Nanobody substitutions against a TerB family protein

The binder covered a mostly helical surface of a TerB family tellurite resistance protein from an unclassified Fusobacterium. Greasy and charged side chains lay together there, beside a short loop.

Target sequence, possibly a single domain: MLLKQLSNKDKEYFWILTNYLMMADGKIADEEIAIMKEYAEEMEYEKKIEKVSKEEVEKVVENLKSHSPREKRIIYFELLALAFSDLVFADEEKMFLDEVGEKFGISENERNEMIDIVNGLTILYRDIYQFINKNN

Starting nanobody: QVQLVESGGGLVQSGDSLRLSCTASGRISINVLRGWYRQAPGKRRELVADIVGGRSTNYADSVKGRFTISRDNTKDTVYLQMNSLKPEDTAVYYCNAFLYMLEEEYWGKGTQVTVSS

Backbone model:
């Protein structure tokens, strides 16, 4: 959705974070692979889907802390959309997302607002999908 | 792949209550948009209620105050509590899931609810 607005370096960081969340147990379902491919296409980014260590992720998060609030919000919105729209994440991954949000300077209230926005987009997108498929 | 299974339909009298259940299999988020639709003979399928994020709920005007949608995240099950049933509520009730990131929509096979006067 917003990933085209990221620099090449920030696209690499986002890819690492997404792989961590999707590959936490070293396994990935077909639905998750499809989502990862759509992200790669949106970013025009060609990298393998692979397991990422927690140490790599922590380094990425530290590097991102100094980035603009706008860039951090873009990344966080896209992570929330992944975690809260289609797929089940374990409590550990949700706790990690809360930690990332705090490190990005995004308060709990702001994170709740962002989740509400993602929920609203999901409803509107379903309405669009149903509209284009009606009477088929 | 997500599969949805409805249960709880049946034949009841006007004023009775029923609770429909929809259990999902496969990996879906607790935030996935889930809904109940119904289709009476000769009518278009209509939205009855939906729930997103396990908390945001919407209802058709015809069922407000009588029907309640809810979700049990531990069982991956969405419920429709139907109180004060009327003959006009007679329909096949379908559950639905919409996966935003994959742009995919899933439907159950439906469960018949029949309300006699």
């Amino acid at each position: 959705m917003l990933l085209k607005q990221l620099s090449n370096k920030d696209k690499e960081y986002f890819w690492i974070l997404t792989n961590y969340l999707m590959m936490a147990d070293g396994k990935i379902a077909d639905e998750e692979i499809a989502i990862m491919k759509e992200y790669a296409e949106e970013m025009e980014y060609e990298k393998k889907i692979e397991k990422v260590s927690k140490e790599e992720v922590e380094k990425v998060v530290e590097n991102l802390k100094s980035h603009s609030p706008r860039e951090k919000r873009i990344i966080y919105f896209e992570l929330l959309a992944l975690a809260f729209s289609d797929l089940v994440f374990a409590d550990e991954e949700k706790m990690f997302l809360d930690e990332v949000g705090e490190k990005f300077g995004i308060s709990e209230n702001e994170r709740n607002e962002m989740i509400d926005i993602v929920n609203g987009l999901t409803i509107l997108y379903r309405d669009i999908y149903q509209f284009i498929n009606k009477n088929n | 792949q997500v599969q949805l299974v409805e249960s709880g339909g049946g034949l009841v009298q006007s004023g009775d209550s029923l609770r429909l259940s929809c259990t999902a299999s496969g990996r879906i988020s607790i935030n996935v948009l889930r809904g109940w639709y119904r289709q009476a003979p000769g009518k278009r399928r209509e939205l009855v209620a939906d729930i997103v994020g396990g908390r945001s709920t919407n209802y058709a005007d015809s069922v407000k105050g009588r029907f309640t949608i809810s979700r049990d995240n531990t069982k991956d099950t969405v419920y429709l509590q139907m109180n004060s049933l009327k003959p006009e509520d007679t329909a096949v009730y379908y559950c639905n899931a919409f996966l935003y990131m994959l742009e995919e929509e899933y439907w159950g096979k439906g469960t018949q609810v029949t309300v006699s006067s």

No binder here was made or assayed; all structures and binding effects were computed. Numbering runs sequentially along each chain, without an antibody scheme. Each candidate was built from and compared with the current lead, initially the starting nanobody. Substituted residues always belong to the binder, and the partners they touch to the target.

1. The first candidate combined R27->L and L33->Y in CDR1 with D50->S in CDR2. R27 had formed a salt bridge with target E32, as had D50 with R126, while L33 lay against T122, I123 and R126. Predicted binding was weaker, with no dependable pose. Removing the charge pairs may have hurt, but the substitutions could not be judged separately.

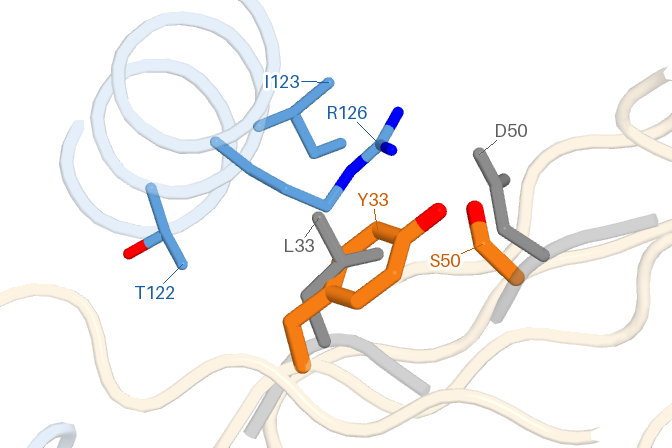
L33->Y and D50->S near target T122, I123 and R126, with old side chains gray, new ones orange and target residues blue. Throughout, dashed lines are the polar contacts of just the one model drawn; the description keeps to bonds found in a majority of the models.

2. Y100->G removed a CDR3 ring that rested on target T122 and Y125, at a position whose backbone hydrogen-bonded to D86. The calculation disfavored it and left the binder's placement uncertain. In this setting, the ring may have steadied the loop.

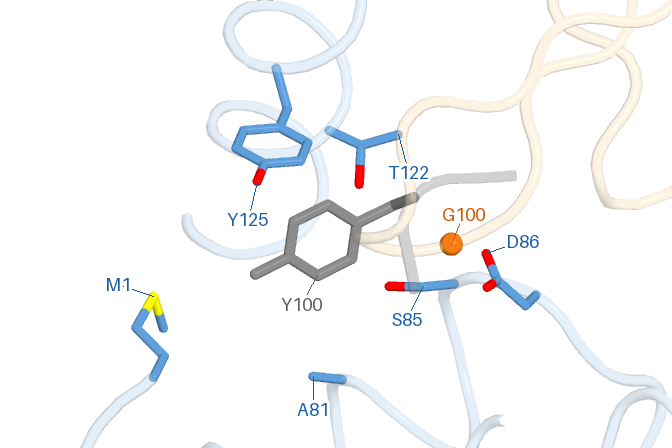
Y100->G overlaid on the earlier pose, near target D86, T122 and Y125.

3. F98->E replaced a CDR3 phenylalanine nestled against target Y125, R126 and Y129. Predicted affinity fell, and no reliable arrangement emerged. A carboxylate was probably a poor replacement for a ring among these tyrosines, even with an arginine nearby.

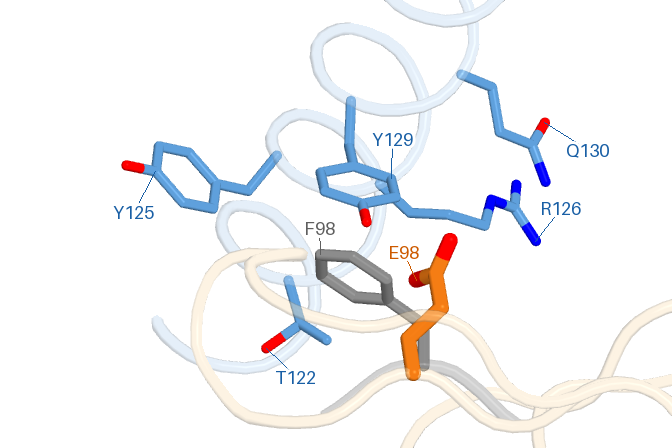
F98->E overlaid on the earlier pose, near target Y125, R126 and Y129.

4. R27->S came with L99->F in CDR3. The arginine had paired with target E32, and the leucine had touched D86. The modelled interaction got weaker, without a trustworthy pose. Lost charge or added bulk could have been responsible.

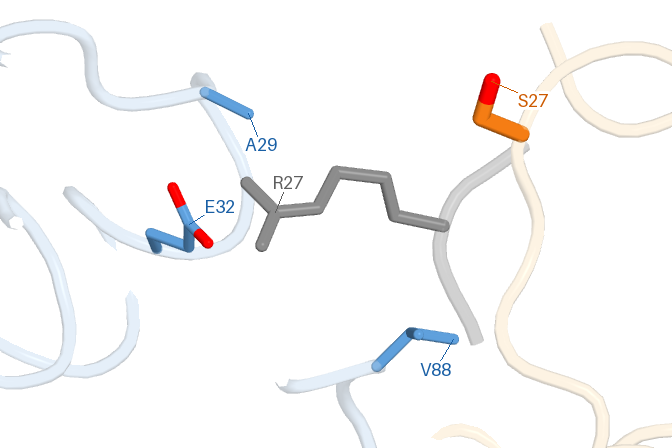
R27->S overlaid on the earlier pose, near target E32 and V88.

5. R27->N alone exchanged the partner of target E32 for a shorter, neutral residue. It was predicted to weaken binding, and the complex was again poorly defined. Every replacement of R27 had removed its charge, suggesting that this acidic region suited a long, positive side chain.

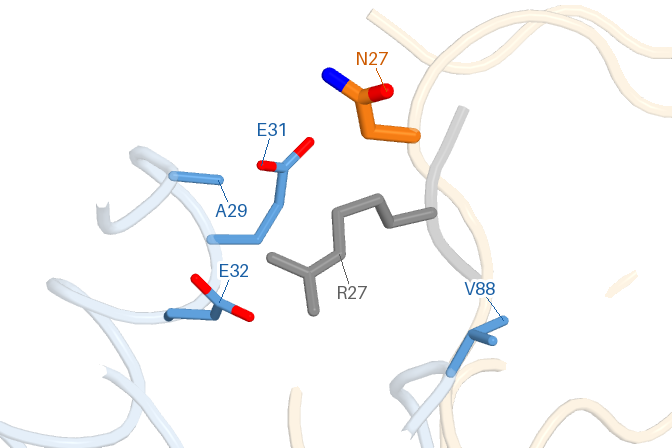
R27->N overlaid on the earlier pose, near target E31 and E32.

6. N58->Y in CDR2 joined L102->R and E103->G in CDR3. N58 had grazed target I123, L102 had touched E31 and I35 and made a backbone hydrogen bond to D86, and E103 had hydrogen-bonded to Y125. The calculation favored this candidate, which became the current lead. R102 lay against E31, G103 skimmed Y129, and Y58 found no lasting partner, while binder T57 reached I123. The backbone bonds from binder positions 101 and 102 to D86 disappeared. A more positive CDR3 may have suited the acidic helix, though no substitution was isolated.

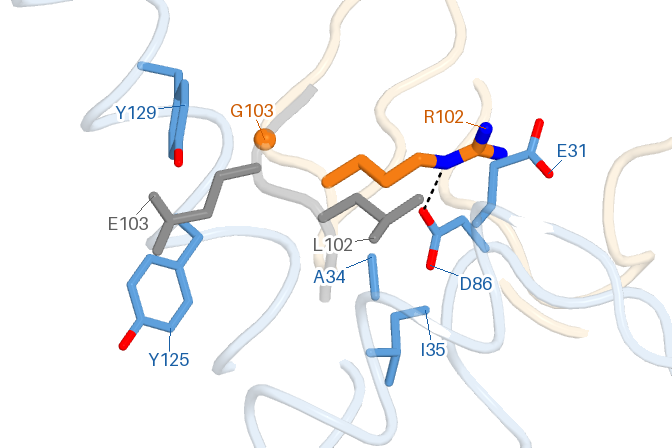
L102->R and E103->G near target E31, I35, Y125 and Y129.

7. V32->P in CDR1 and T57->R in CDR2 altered a valine that brushed target S85 and D86 and a threonine resting on I123. Predicted binding weakened, and the pose was uncertain. Proline might have distorted the loop, or arginine might have fitted poorly against the isoleucine.

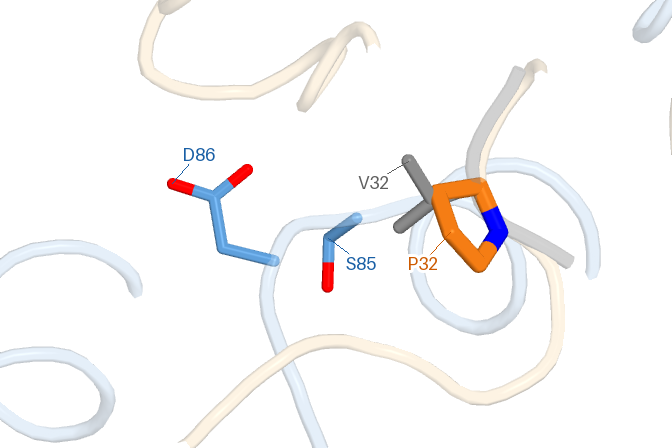
V32->P near target S85 and D86.

8. E105->L replaced a CDR3 glutamate hydrogen-bonded to target Q130. Predicted affinity stayed about level, so the current lead was retained. Leucine spread across R126, Y129 and Q130, perhaps making up in packing for the lost bond.

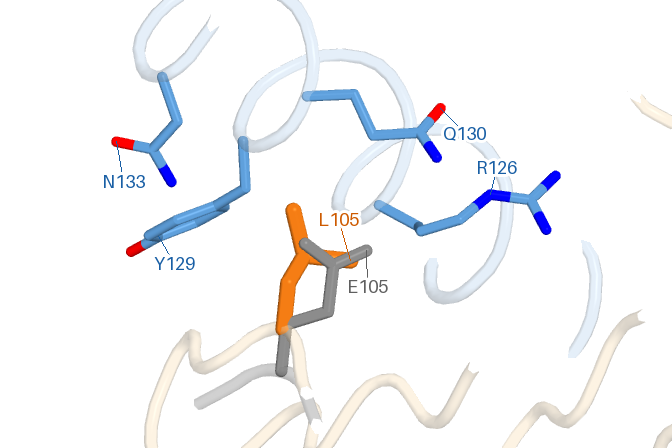
E105->L near target R126, Y129 and Q130.

9. M101->L changed a CDR3 methionine lying against target I35, Y39 and S85. The modelled interaction got stronger, and the substitution was kept. Leucine still met I35 and S85 but touched L82 instead of Y39. Its compact, less flexible side chain probably fitted this greasy patch better.

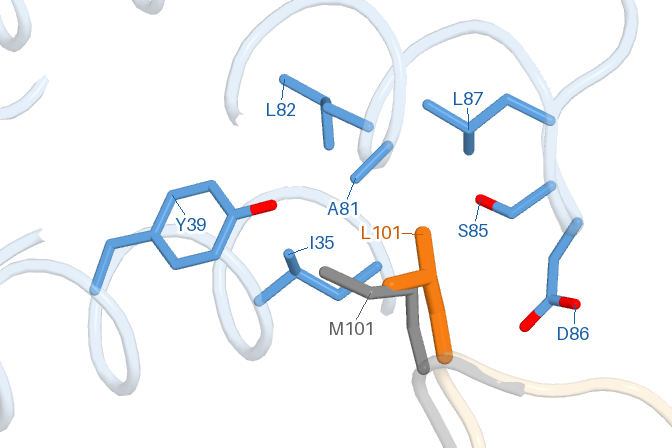
M101->L near target I35, Y39, L82 and S85.

10. N31->T altered a CDR1 asparagine packed against target F84. Predicted affinity fell sharply, and the binder could not be placed reliably. Branching next to the backbone may have disturbed the loop, although the old contact alone did not explain so large an effect.

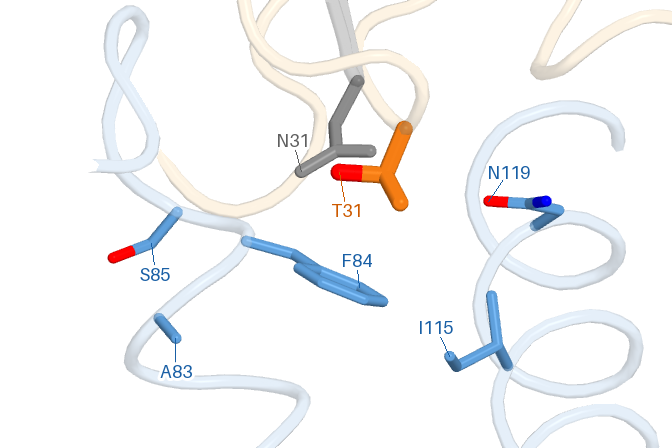
N31->T near target F84 and N119.

11. R55->K in CDR2 accompanied E105->S. R55 had made a salt bridge with target D116, and E105 a hydrogen bond with Q130. Predicted binding was stronger, and both were carried forward. Neither new residue held a steady contact, and binder R102 lost a salt bridge to E31. However, binder R27 now paired with D91 and made a backbone hydrogen bond to F89, while binder I28 met L87. The gain may have come indirectly, from CDR1 settling onto the target loop.

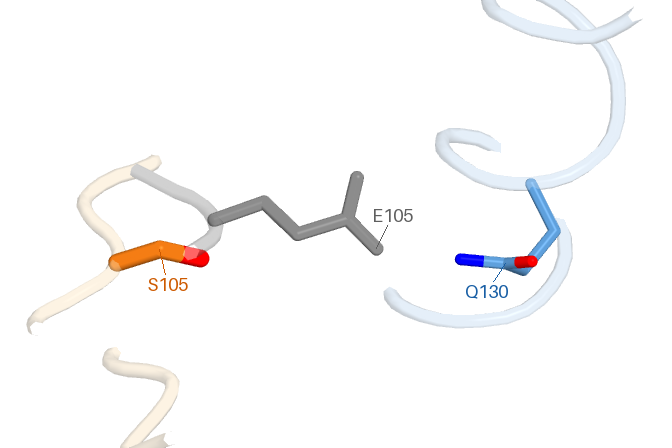
E105->S near target Q130.

12. S29->T in CDR1 and L99->A changed residues that had leaned on target F89 and on S85 and L87, respectively. The calculation strongly disfavored the pair. T29 kept F89 and gained a backbone hydrogen bond to L87, but A99 reached only S85. Binder I28 also left L87, and R27 lost its bond to F89. Thinner packing around L87 was a plausible cause, though either substitution could have contributed.

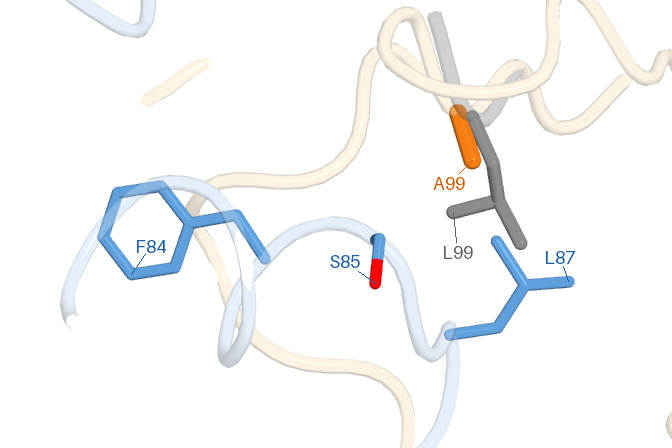
L99->A near target S85 and L87.

13. V52->I in CDR2 was combined with Y100->G. V52 had touched target N119 and I123, and Y100 now lay across V118, L121, T122 and Y125. Predicted affinity rose, giving a new current lead. I52 added T122 to its contacts, G100 barely met the helix, and binder L101 moved from S85 to Y125. Binder S29 also gained a backbone hydrogen bond to L87. Unlike in candidate 2, neighbors apparently covered for the missing ring, though the benefit could not be assigned to either substitution.

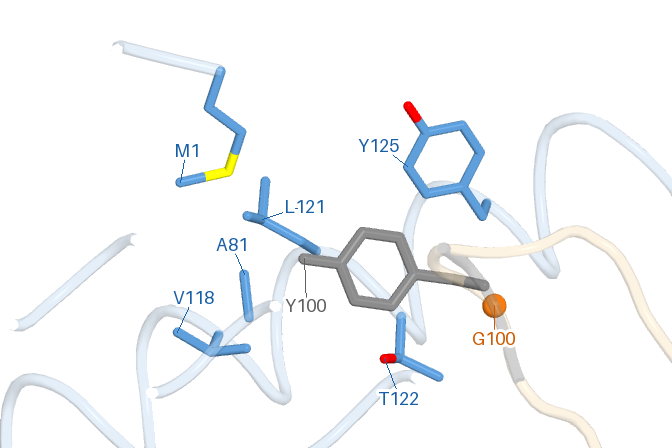
Y100->G near target V118, L121, T122 and Y125.

14. S29->R was paired with N31->T. S29 had touched target F89 and bonded to the L87 backbone, while N31 lay against F84 and now hydrogen-bonded to N119. The modelled interaction got much weaker. R29 kept the serine's contacts, reached A83 and F84, and formed a salt bridge with E93. T31 still packed but lost the N119 bond, and binder L101 left Y125. Given candidate 10, threonine was the likelier culprit.

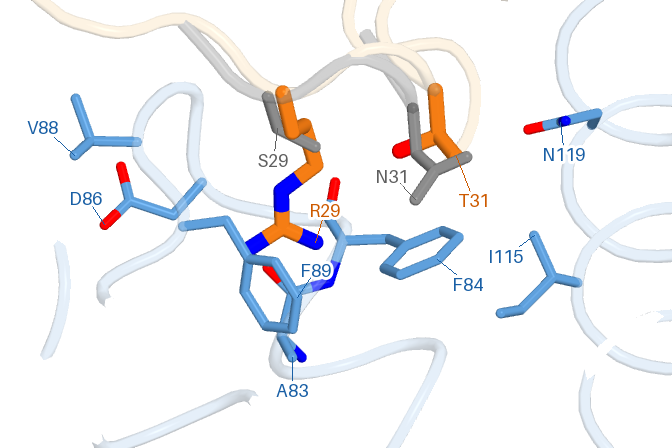
S29->R and N31->T near target A83, F84, F89 and N119.

15. G100->H, L101->I and G103->L reshaped CDR3. The glycines had only skimmed the target, G100 at T122 and Y125 and G103 at Y129, whereas L101 packed on A81, L121 and Y125. Together the substitutions were predicted to weaken binding. H100 hydrogen-bonded to T122 and L103 covered Y125 and Y129, but I101 touched only A81 and S85. Losing the leucine's fit may have outweighed the added contacts.

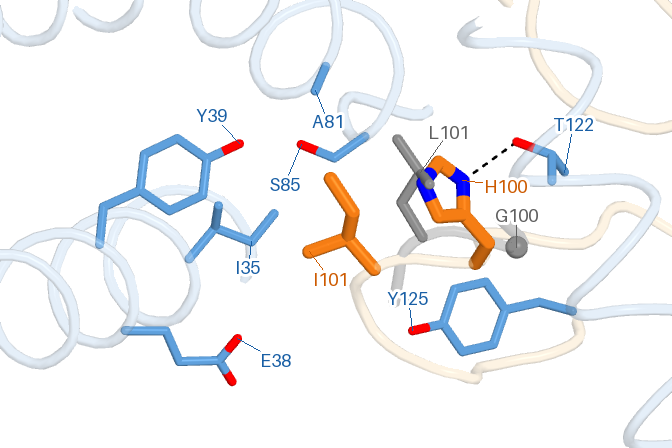
L101->I and G100->H near target A81, S85, T122 and Y125.

16. L33->E put a charge where leucine had rested on target T122 and R126. Predicted binding was far weaker. E33 formed a salt bridge with R126 but left T122, as did binder I52. With binder D50 already paired to that arginine, another carboxylate probably could not repay the lost hydrophobic packing.

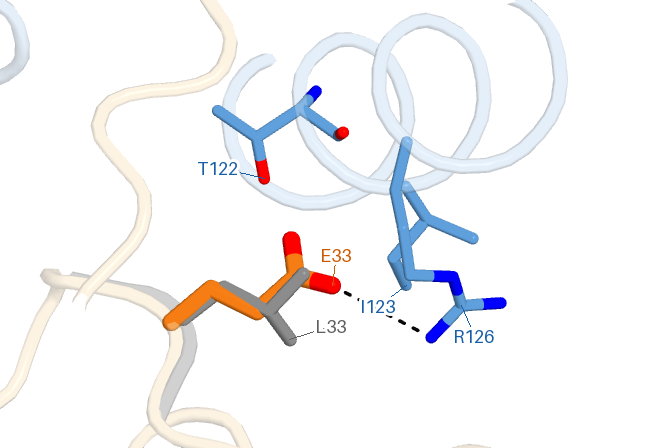
L33->E near target T122, I123 and R126.

The best design was candidate 13, carrying V52->I, R55->K, N58->Y, Y100->G, M101->L, L102->R, E103->G and E105->S. Its predicted binding was far stronger than the starting nanobody's, although its modelled interface was only moderately certain.

Final sequence: QVQLVESGGGLVQSGDSLRLSCTASGRISINVLRGWYRQAPGKRRELVADIIGGKSTYYADSVKGRFTISRDNTKDTVYLQMNSLKPEDTAVYYCNAFLGLRGESYWGKGTQVTVSS

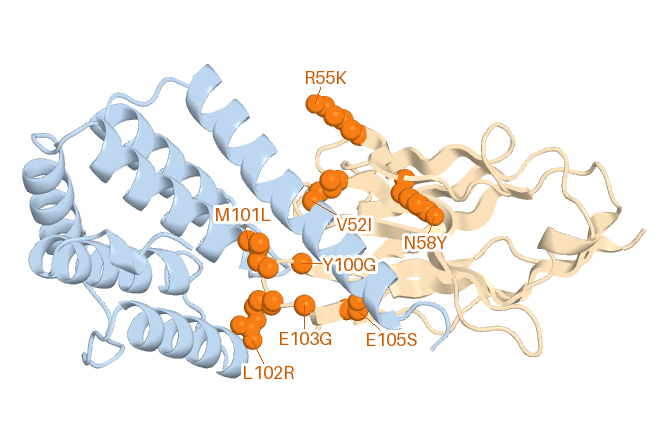
The final complex, with the target pale blue, the binder pale orange and side chains that differ from the start as orange spheres.

On this target, the predictions favored hydrophobic cover along the helix from N119 to Y129, supplied by binder L33, I52, F98 and L101. Leucine at 101 was preferred to methionine. Target L87, in the loop, was surrounded by binder V2, I28, V32, L99 and Y106, and bonded to the backbone of binder S29. Asparagine suited binder position 31, beside target F84 and N119.

Charge pairs completed the modelled interface: binder R27 with target D91, D50 with R126, and R102 with E38, though only R27 was probed alone. Binder positions 55 and 105 needed no steady contact, and glycine suited 100 only in the later setting. The predictions argued against acids at binder positions 33 and 98, threonine at 31, neutralizing R27, and trading established packing for extra polar contacts.